# Swapping nanobody side chains against a Halolactibacillus flagellar protein

The surface this nanobody covers on a Halolactibacillus flagellar protein combines helices and loops, with hydrophobic side chains lying among polar ones. Every structure and outcome here comes from computation, and none from measurement.

Target: MGIDINPLPKQAMLPSTRQIKEPLKPSQTFQSVLQQKKSVLTLTKHAQERMVERNIVLNQEKWQSIATQVEKAKQKGITDSLVLTNEAALVVSAKNQTVITMMDRQEASEKIFTNINGTIIID

Starting nanobody: QVQLQESGGGLVQAGGSLRLSCTASGRTDSIATMGWFRQAPGKEREFVATVMWSAGNTDYADSVKGRFTISRDNAKNTVYLQMNSLKPEDTAVYYCAASRTVILQNASQADYWGQGTQVTVSS

Predicted complex (target, then binder):
Amino acid sequence: MGIDINPLPKQAMLPSTRQIKEPLKPSQTFQSVLQQKKSVLTLTKHAQERMVERNIVLNQEKWQSIATQVEKAKQKGITDSLVLTNEAALVVSAKNQTVITMMDRQEASEKIFTNINGTIIID
Amino acid sequence: QVQLQESGGGLVQAGGSLRLSCTASGRTDSIATMGWFRQAPGKEREFVATVMWSAGNTDYADSVKGRFTISRDNAKNTVYLQMNSLKPEDTAVYYCAASRTVILQNASQADYWGQGTQVTVSS
């Protein structure tokens, strides 16, 4: 069809996003939309260096799970969280949504974590 | 602040290969993740591949695993997408994307976009 049916182009910068006017059904759906908009997680320089030094590899699906759970923790008032995955332990500021440091699981097994008020386990 | 320029698109027969390049310029020290998305006519922009800039961790859409390889050259601020065993279904405009965060698996997570390069795979 040569007619530009969407002359108001959802300019390509949008993903397969639904219009903001799309009907939201349950509160569960609404929270899903908020999580997508707020699933932003950064790393400190220190955490990036540790990830390289320890050859820690987390795929994007795992990072998304971590970011989602950290956001939920923040909403519950958690400020500092320990995140455990099969690959690594991460110390995360839930307040700032920032990974402060990380270590492989062997190193983590010998550590005492302090000032943690939430724990997130992701398989 | 960050400009992304793709190159390397073109017409290729099924079973063939192409290599796309994307060079970042500007304030590139803020980039944590880069990747590729594609958009076929009449479809939504979809994730193809991503690489973490510092650590080199990669991830791929299921539809391209084993055929496409993403890599980066930090010295040139460039990411590459090597596309092998191309199929007509791979025909799309391919967009380079970059994010300031560790997650780049859907288009809403991209902070910067290139203008796109056309890849056409003929039967």
């Amino acid at each position: 069809m040569g007619i530009d049916i969407n002359p108001l182009p959802k300019q390509a910068m949008l993903p397969s996003t639904r219009q903001i006017k799309e009907p939201l059904k349950p509160s569960q759906t609404f929270q899903s939309v908020l999580q997508q908009k707020k699933s932003v997680l950064t790393l400190t320089k220190h955490a990036q260096e540790r990830m390289v030094e320890r050859n820690i590899v987390l795929n994007q699906e795992k990072w998304q799970s971590i970011a989602t759970q950290v956001e939920k923790a923040k909403q519950k008032g958690i400020t500092d969280s320990l995140v455990l995955t099969n690959e690594a332990a991460l110390v995360v500021s839930a307040k700032n949504q920032t990974v402060i440091t990380m270590m492989d699981r062997q190193e983590a097994s010998e550590k005492i974590f302090t000032n943690i008020n939430g724990t997130i386990i992701i398989d | 602040q960050v400009q992304l320029q793709e190159s390397g698109g073109g017409l290729v027969q099924a079973g063939g290969s192409l290599r796309l390049s994307c060079t970042a310029s500007g304030r590139t020290d803020s980039i944590a993740t880069m990747g590729w998305f594609r958009q076929a006519p009449g479809k939504e922009r979809e994730f193809v591949a991503t690489v973490m800039w510092s650590a080199g961790n990669t991830d791929y859409a299921d539809s391209v695993k084993g055929r496409f390889t993403i890599s980066r050259d930090n010295a040139k601020n460039t990411v590459y997408l090597q596309m092998n065993s191309l199929k007509p279904e791979d025909t799309a405009v391919y967009y380079c994307a970059a994010s300031r965060t560790v997650i780049l698996q859907n288009a809403s997570q991209a902070d910067y976009w290139g203008q796109g390069t056309q890849v056409t795979v003929s039967s």

Numbering is sequential along each chain, with no antibody scheme. Initially, binder loop CDR2 meets the target around Gln48, Met51 and Val57, while CDR3 lies against target Leu41, Gln60, Trp63 and Gln64. Each round alters the working design, the best binder so far.

## Round 1: serine 54 to alanine, asparagine 57 to serine

Is this variant predicted to bind less or more avidly than the starting nanobody?

Prediction: More avidly.

In CDR2, Ser54 gives up a hydrogen bond to target Gln48, and Asn57 its packing against target Val57. The binder shifts, and both replacements only graze the surface, so the contacts leave the gain unexplained. Both swaps are kept.

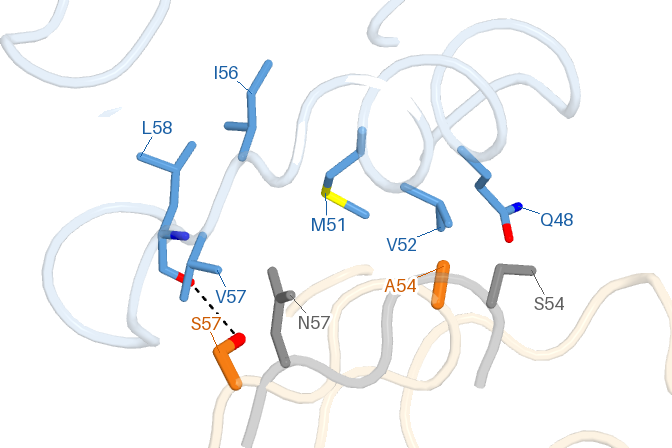
Serine 54 to alanine and asparagine 57 to serine, old side chains gray and new orange, with target Gln48, Met51 and Val57 in blue. Only one of the repeated predictions is pictured each time, with dashes for its possible hydrogen bonds; the description keeps to bonds found in a majority of the models.

## Round 2: aspartate 29 to tyrosine, leucine 104 to tyrosine

Would this pair be a gain or a loss for modelled binding?

Prediction: A large loss.

Beforehand, CDR1's Asp29 has no lasting contact, while the backbone of CDR3's Leu104 hydrogen-bonds to target Gln60. The variant cannot be placed reliably, and neither tyrosine can be blamed alone.

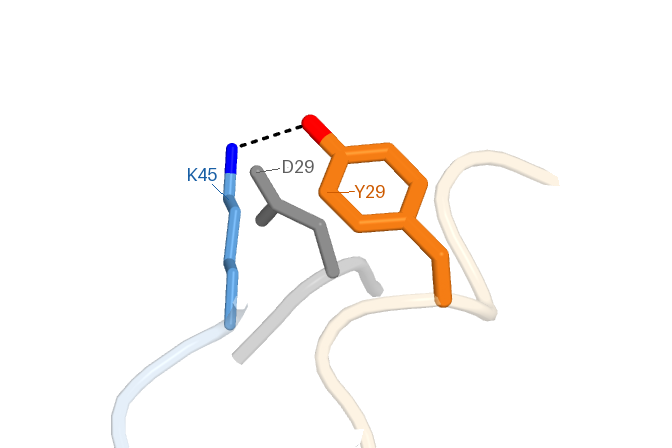
Aspartate 29 to tyrosine, with target Lys45.

## Round 3: glutamine 105 to asparagine

Is shortening this CDR3 side chain harmful or helpful?

Prediction: Helpful, apparently.

Either amide rests against target Gln60. Elsewhere, binder Asp59 gains a hydrogen bond to that residue's backbone, and binder Thr101 and Ile103 reach target Ser39. The shorter side chain may let its neighbours settle closer. Asn105 is carried forward.

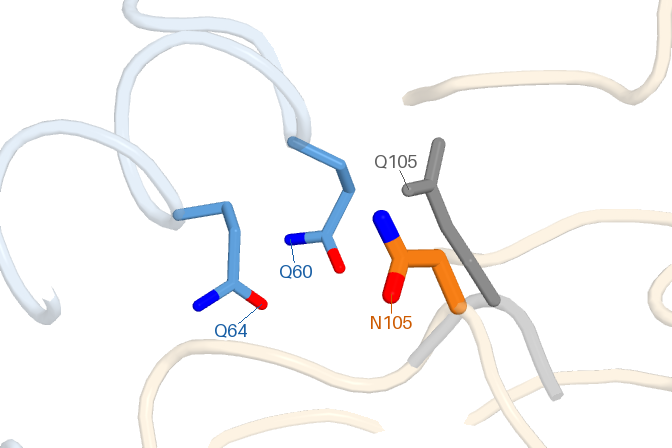
Glutamine 105 to asparagine, with target Gln60 and Gln64.

## Round 4: isoleucine 103 to tyrosine

Should we expect weaker or stronger binding than the working design's?

Prediction: Much weaker.

CDR3's Ile103 nestles against target Ser39, Trp63 and Gln64. With tyrosine, no trustworthy arrangement emerges, suggesting that a long, rigid ring fits this spot poorly.

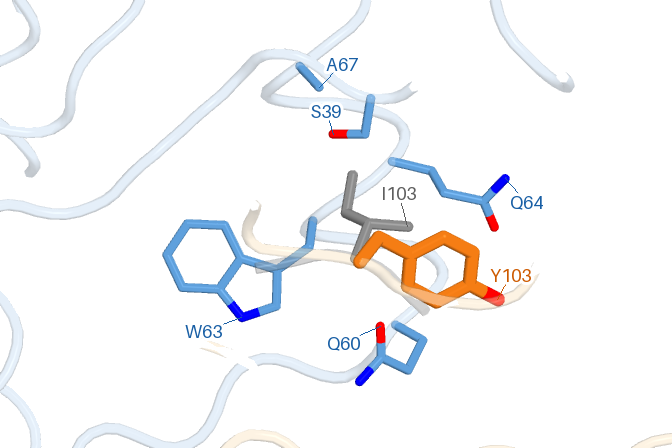
Isoleucine 103 to tyrosine, with target Ser39, Trp63 and Gln64.

## Round 5: isoleucine 103 to threonine

Would threonine here bring a predicted gain or loss?

Prediction: Neither one.

In a shifted pose, binder Thr103 retains target Trp63 and Gln64 and trades Ser39 for Gln60. Binder Asp59 and Thr101 lose their recently gained contacts. Threonine branches at the same carbon as isoleucine, which may make it an adequate substitute. Ile103 stays.

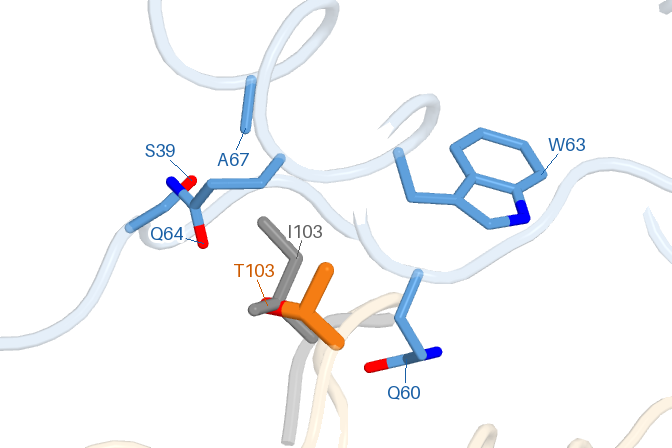
Isoleucine 103 to threonine, with target Gln60, Trp63 and Gln64.

## Round 6: arginine 100 to threonine, valine 102 to phenylalanine, isoleucine 103 to glutamine

Are these CDR3 swaps harmful or helpful?

Prediction: Very harmful, apparently.

In the working design, Val102 pairs backbone to backbone with target Leu41 and touches target Thr42, Leu43 and Trp63. The variant has no dependable placement, despite removing binder Arg100's positive charge from beside target Lys38. Phenylalanine may crowd the patch, or glutamine may replace isoleucine's packing poorly; the effects cannot be separated.

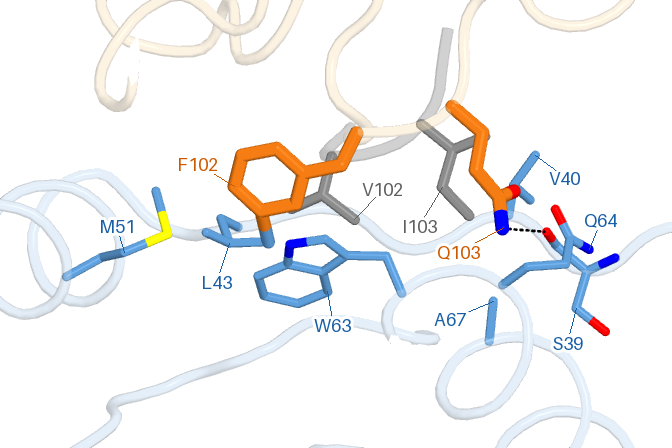
Valine 102 to phenylalanine and isoleucine 103 to glutamine, with target Ser39, Leu43 and Trp63.

## Round 7: isoleucine 103 to tryptophan

Is this variant expected to bind less or more avidly?

Prediction: Less avidly.

Binder Trp103 touches and hydrogen-bonds to target Gln60 but abandons Ser39, Trp63 and Gln64. As the binder moves, its Ile31 backbone bonds to target Gln48, while its Thr50, Asp59 and Thr101 lose contacts. Aromatic rings seem unsuitable here, though size cannot be everything, since the smaller tyrosine fares worse.

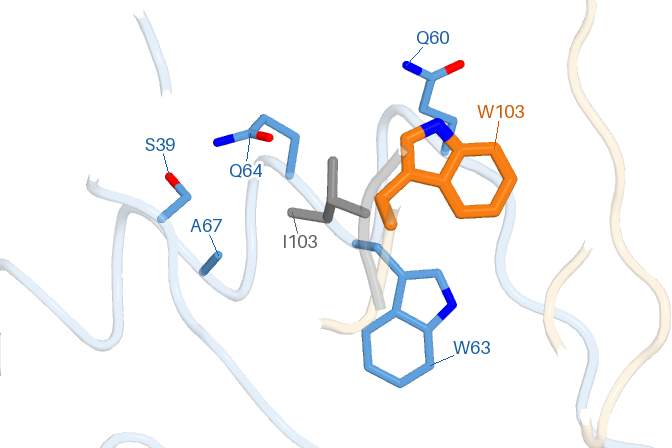
Isoleucine 103 to tryptophan, with target Gln60, Trp63 and Gln64.

## Round 8: aspartate 59 to asparagine, arginine 100 to tryptophan, isoleucine 103 to asparagine

Would this combination be a gain or a loss for computed binding?

Prediction: A large loss.

The swaps alter binder Asp59's bonding to target Gln60, the charge near target Lys38, and the side chain against target Trp63. No reliable complex results, so the cause remains open, although losing binder Ile103's nonpolar packing could contribute.

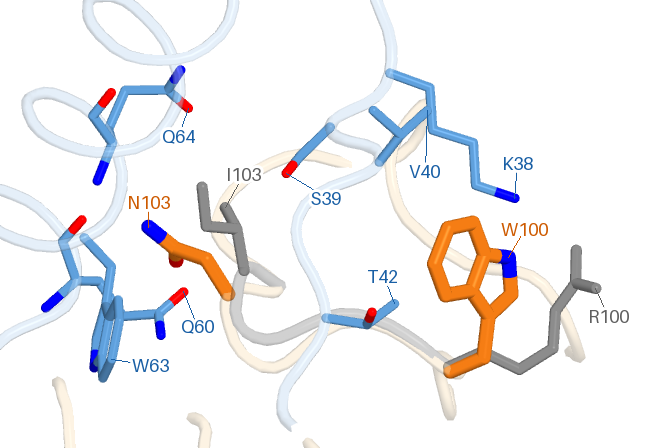
Isoleucine 103 to asparagine and arginine 100 to tryptophan, overlaid on the earlier pose, with target Lys38 and Trp63.

## Round 9: alanine 55 to glycine

Is removing this CDR2 methyl group harmful or helpful?

Prediction: Helpful, apparently.

Binder Ala55 leans on target Met51, whereas Gly55 only brushes target Ile56 and Val57. The binder repositions: its Ala54 takes over against Met51, its Ser57 hydrogen-bonds to target Leu58's backbone, and its Asp29 meets target Lys45. Binder Thr50, Asp59 and Thr101 lose contacts. Glycine's flexibility may permit this rearrangement, and the swap is kept.

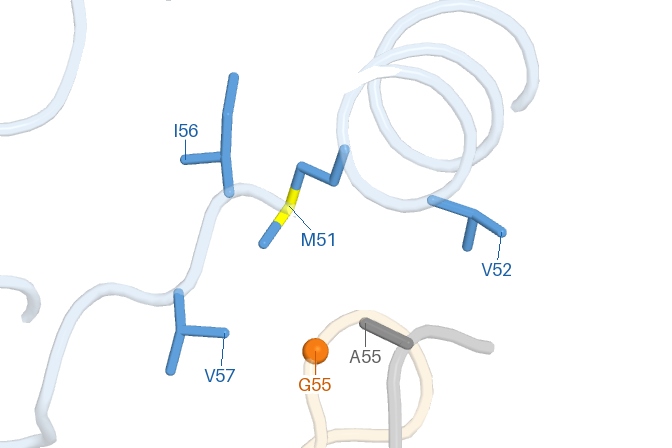
Alanine 55 to glycine, with target Met51, Ile56 and Val57.

## Round 10: alanine 54 to serine

Does restoring serine make predicted binding weaker or stronger?

Prediction: Weaker.

Binder Ser54 hydrogen-bonds to target Gln48 but leaves Met51, and binder Asp29 loses target Lys45. A methyl against nonpolar methionine seems worth more than a bond for which water competes.

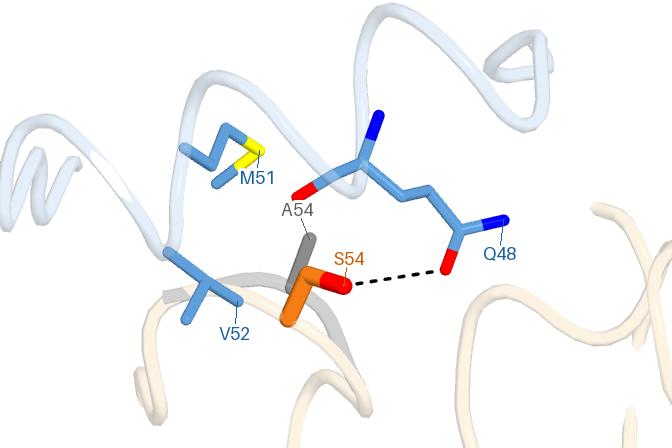
Alanine 54 to serine, the old binder overlaid on the new pose, with target Gln48 and Met51.

## Round 11: aspartate 59 to proline, leucine 104 to phenylalanine, serine 108 to histidine

Would these swaps be a gain or a loss in the model?

Prediction: Neither one.

Binder His108 makes a backbone hydrogen bond with target Lys38, which serine only skims. However, binder Pro59 hardly reaches target Gln60, and binder Ser57 loses its bond. Position 104 has no persistent contact before or after. The changes may cancel, and none is kept.

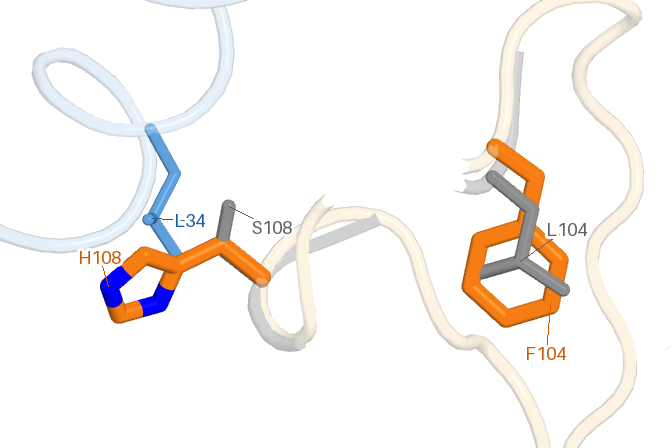
Serine 108 to histidine and leucine 104 to phenylalanine, the old binder overlaid on the new pose, with target Leu34.

## Round 12: glycine 55 to alanine, serine 57 to asparagine, serine 108 to glycine

Is this set harmful or helpful?

Prediction: Neither, apparently.

In a shifted pose, binder Ala55 reclaims target Met51 from Ala54, and binder Asn57 touches target Val57 and bonds to the backbone of Ile56 instead of Leu58. Contacts with target Gln60 return, that with Lys45 goes, and binder Gly108 remains marginal. The arrangements seem comparable, so the working design stands.

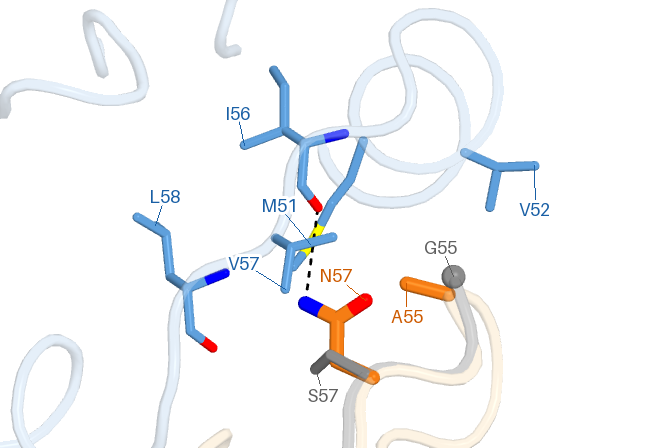
Glycine 55 to alanine and serine 57 to asparagine, the old binder overlaid on the new pose, with target Met51, Ile56 and Leu58.

## Round 13: valine 102 to isoleucine

Is this variant predicted to bind less or more avidly?

Prediction: Less avidly.

Binder Ile102 preserves valine's backbone pairing and hydrophobic contacts and adds target Thr42. Yet the pose moves, and binder Asp29 leaves target Lys45. The extra carbon may disturb an already snug fit.

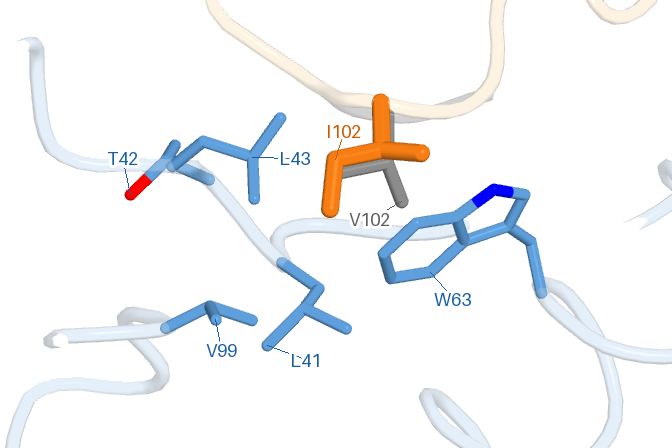
Valine 102 to isoleucine, the old binder overlaid on the new pose, with target Leu41, Thr42, Leu43 and Trp63.

## Round 14: alanine 107 to proline

Would proline be a gain or a loss for modelled binding?

Prediction: Neither one.

Neither residue at this CDR3 position steadily touches the target, and the loop seems to tolerate proline's stiffness. Ala107 stays.

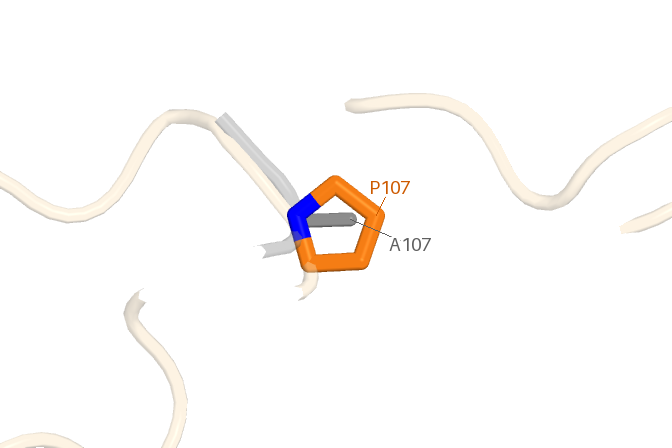
Alanine 107 to proline, with no target residue near enough to draw.

## Round 15: threonine 33 to valine, arginine 100 to leucine, serine 108 to glycine

Are these swaps harmful or helpful?

Prediction: Helpful, apparently.

CDR1's Val33 and CDR3's Leu100 and Gly108 merely graze target Gln60, Thr42 and Lys38, respectively, and their predecessors also contribute little contact. Elsewhere, binder Asp59 and Val102 regain hydrogen bonds with target Gln60, binder Thr101 returns to target Ser39, and binder Asp29 loses target Lys45. Removing a positive charge near the target's lysines may help, but no swap is isolated. All are kept.

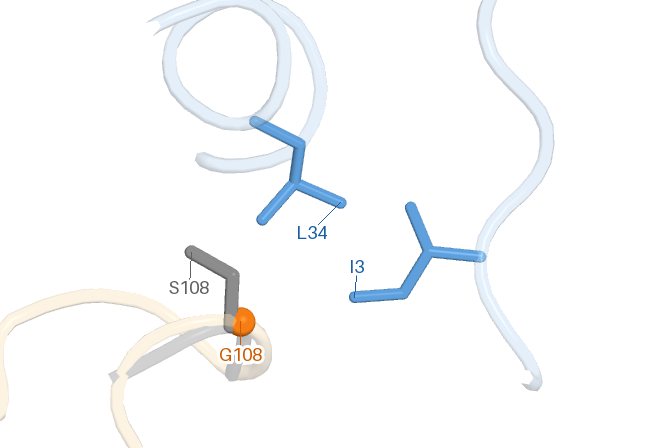
Serine 108 to glycine, the old binder overlaid on the new pose, with target Ile3 and Leu34.

## What this target wants

The best design comes from round 15 and is predicted to be far better than the start, with a confidently modelled interface. It carries Val33, Ala54, Gly55, Ser57, Leu100, Asn105 and Gly108.

Final nanobody: QVQLQESGGGLVQAGGSLRLSCTASGRTDSIAVMGWFRQAPGKEREFVATVMWAGGSTDYADSVKGRFTISRDNAKNTVYLQMNSLKPEDTAVYYCAASLTVILNNAGQADYWGQGTQVTVSS

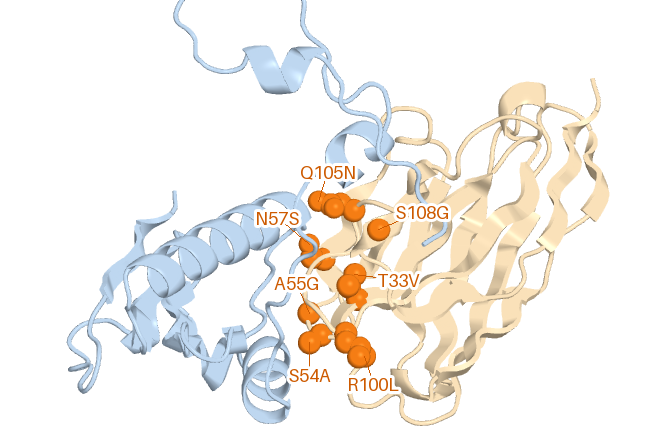
The final complex, target pale blue and binder pale orange, with side chains that differ from the start as orange spheres.

The predictions favor compact, branched side chains at CDR3's centre: valine at 102, paired with target Leu41's backbone and tucked against Leu43 and Trp63, and isoleucine or threonine at 103. They prefer asparagine to glutamine at 105, where it ends up bonded to target Gln64. Further along, binder Gln109 bonds to target Ser39's backbone, and binder Asp111 forms a salt bridge with target Lys38; neither is tested by a swap.

In CDR2, they favor small residues: Ala54 against target Met51, a flexible Gly55, and Ser57 reaching target Leu58's backbone, while binder Asp59 holds target Gln60. They disfavor aromatic rings at 103, extra bulk at 102, and trading Ala54's packing for serine's hydrogen bond.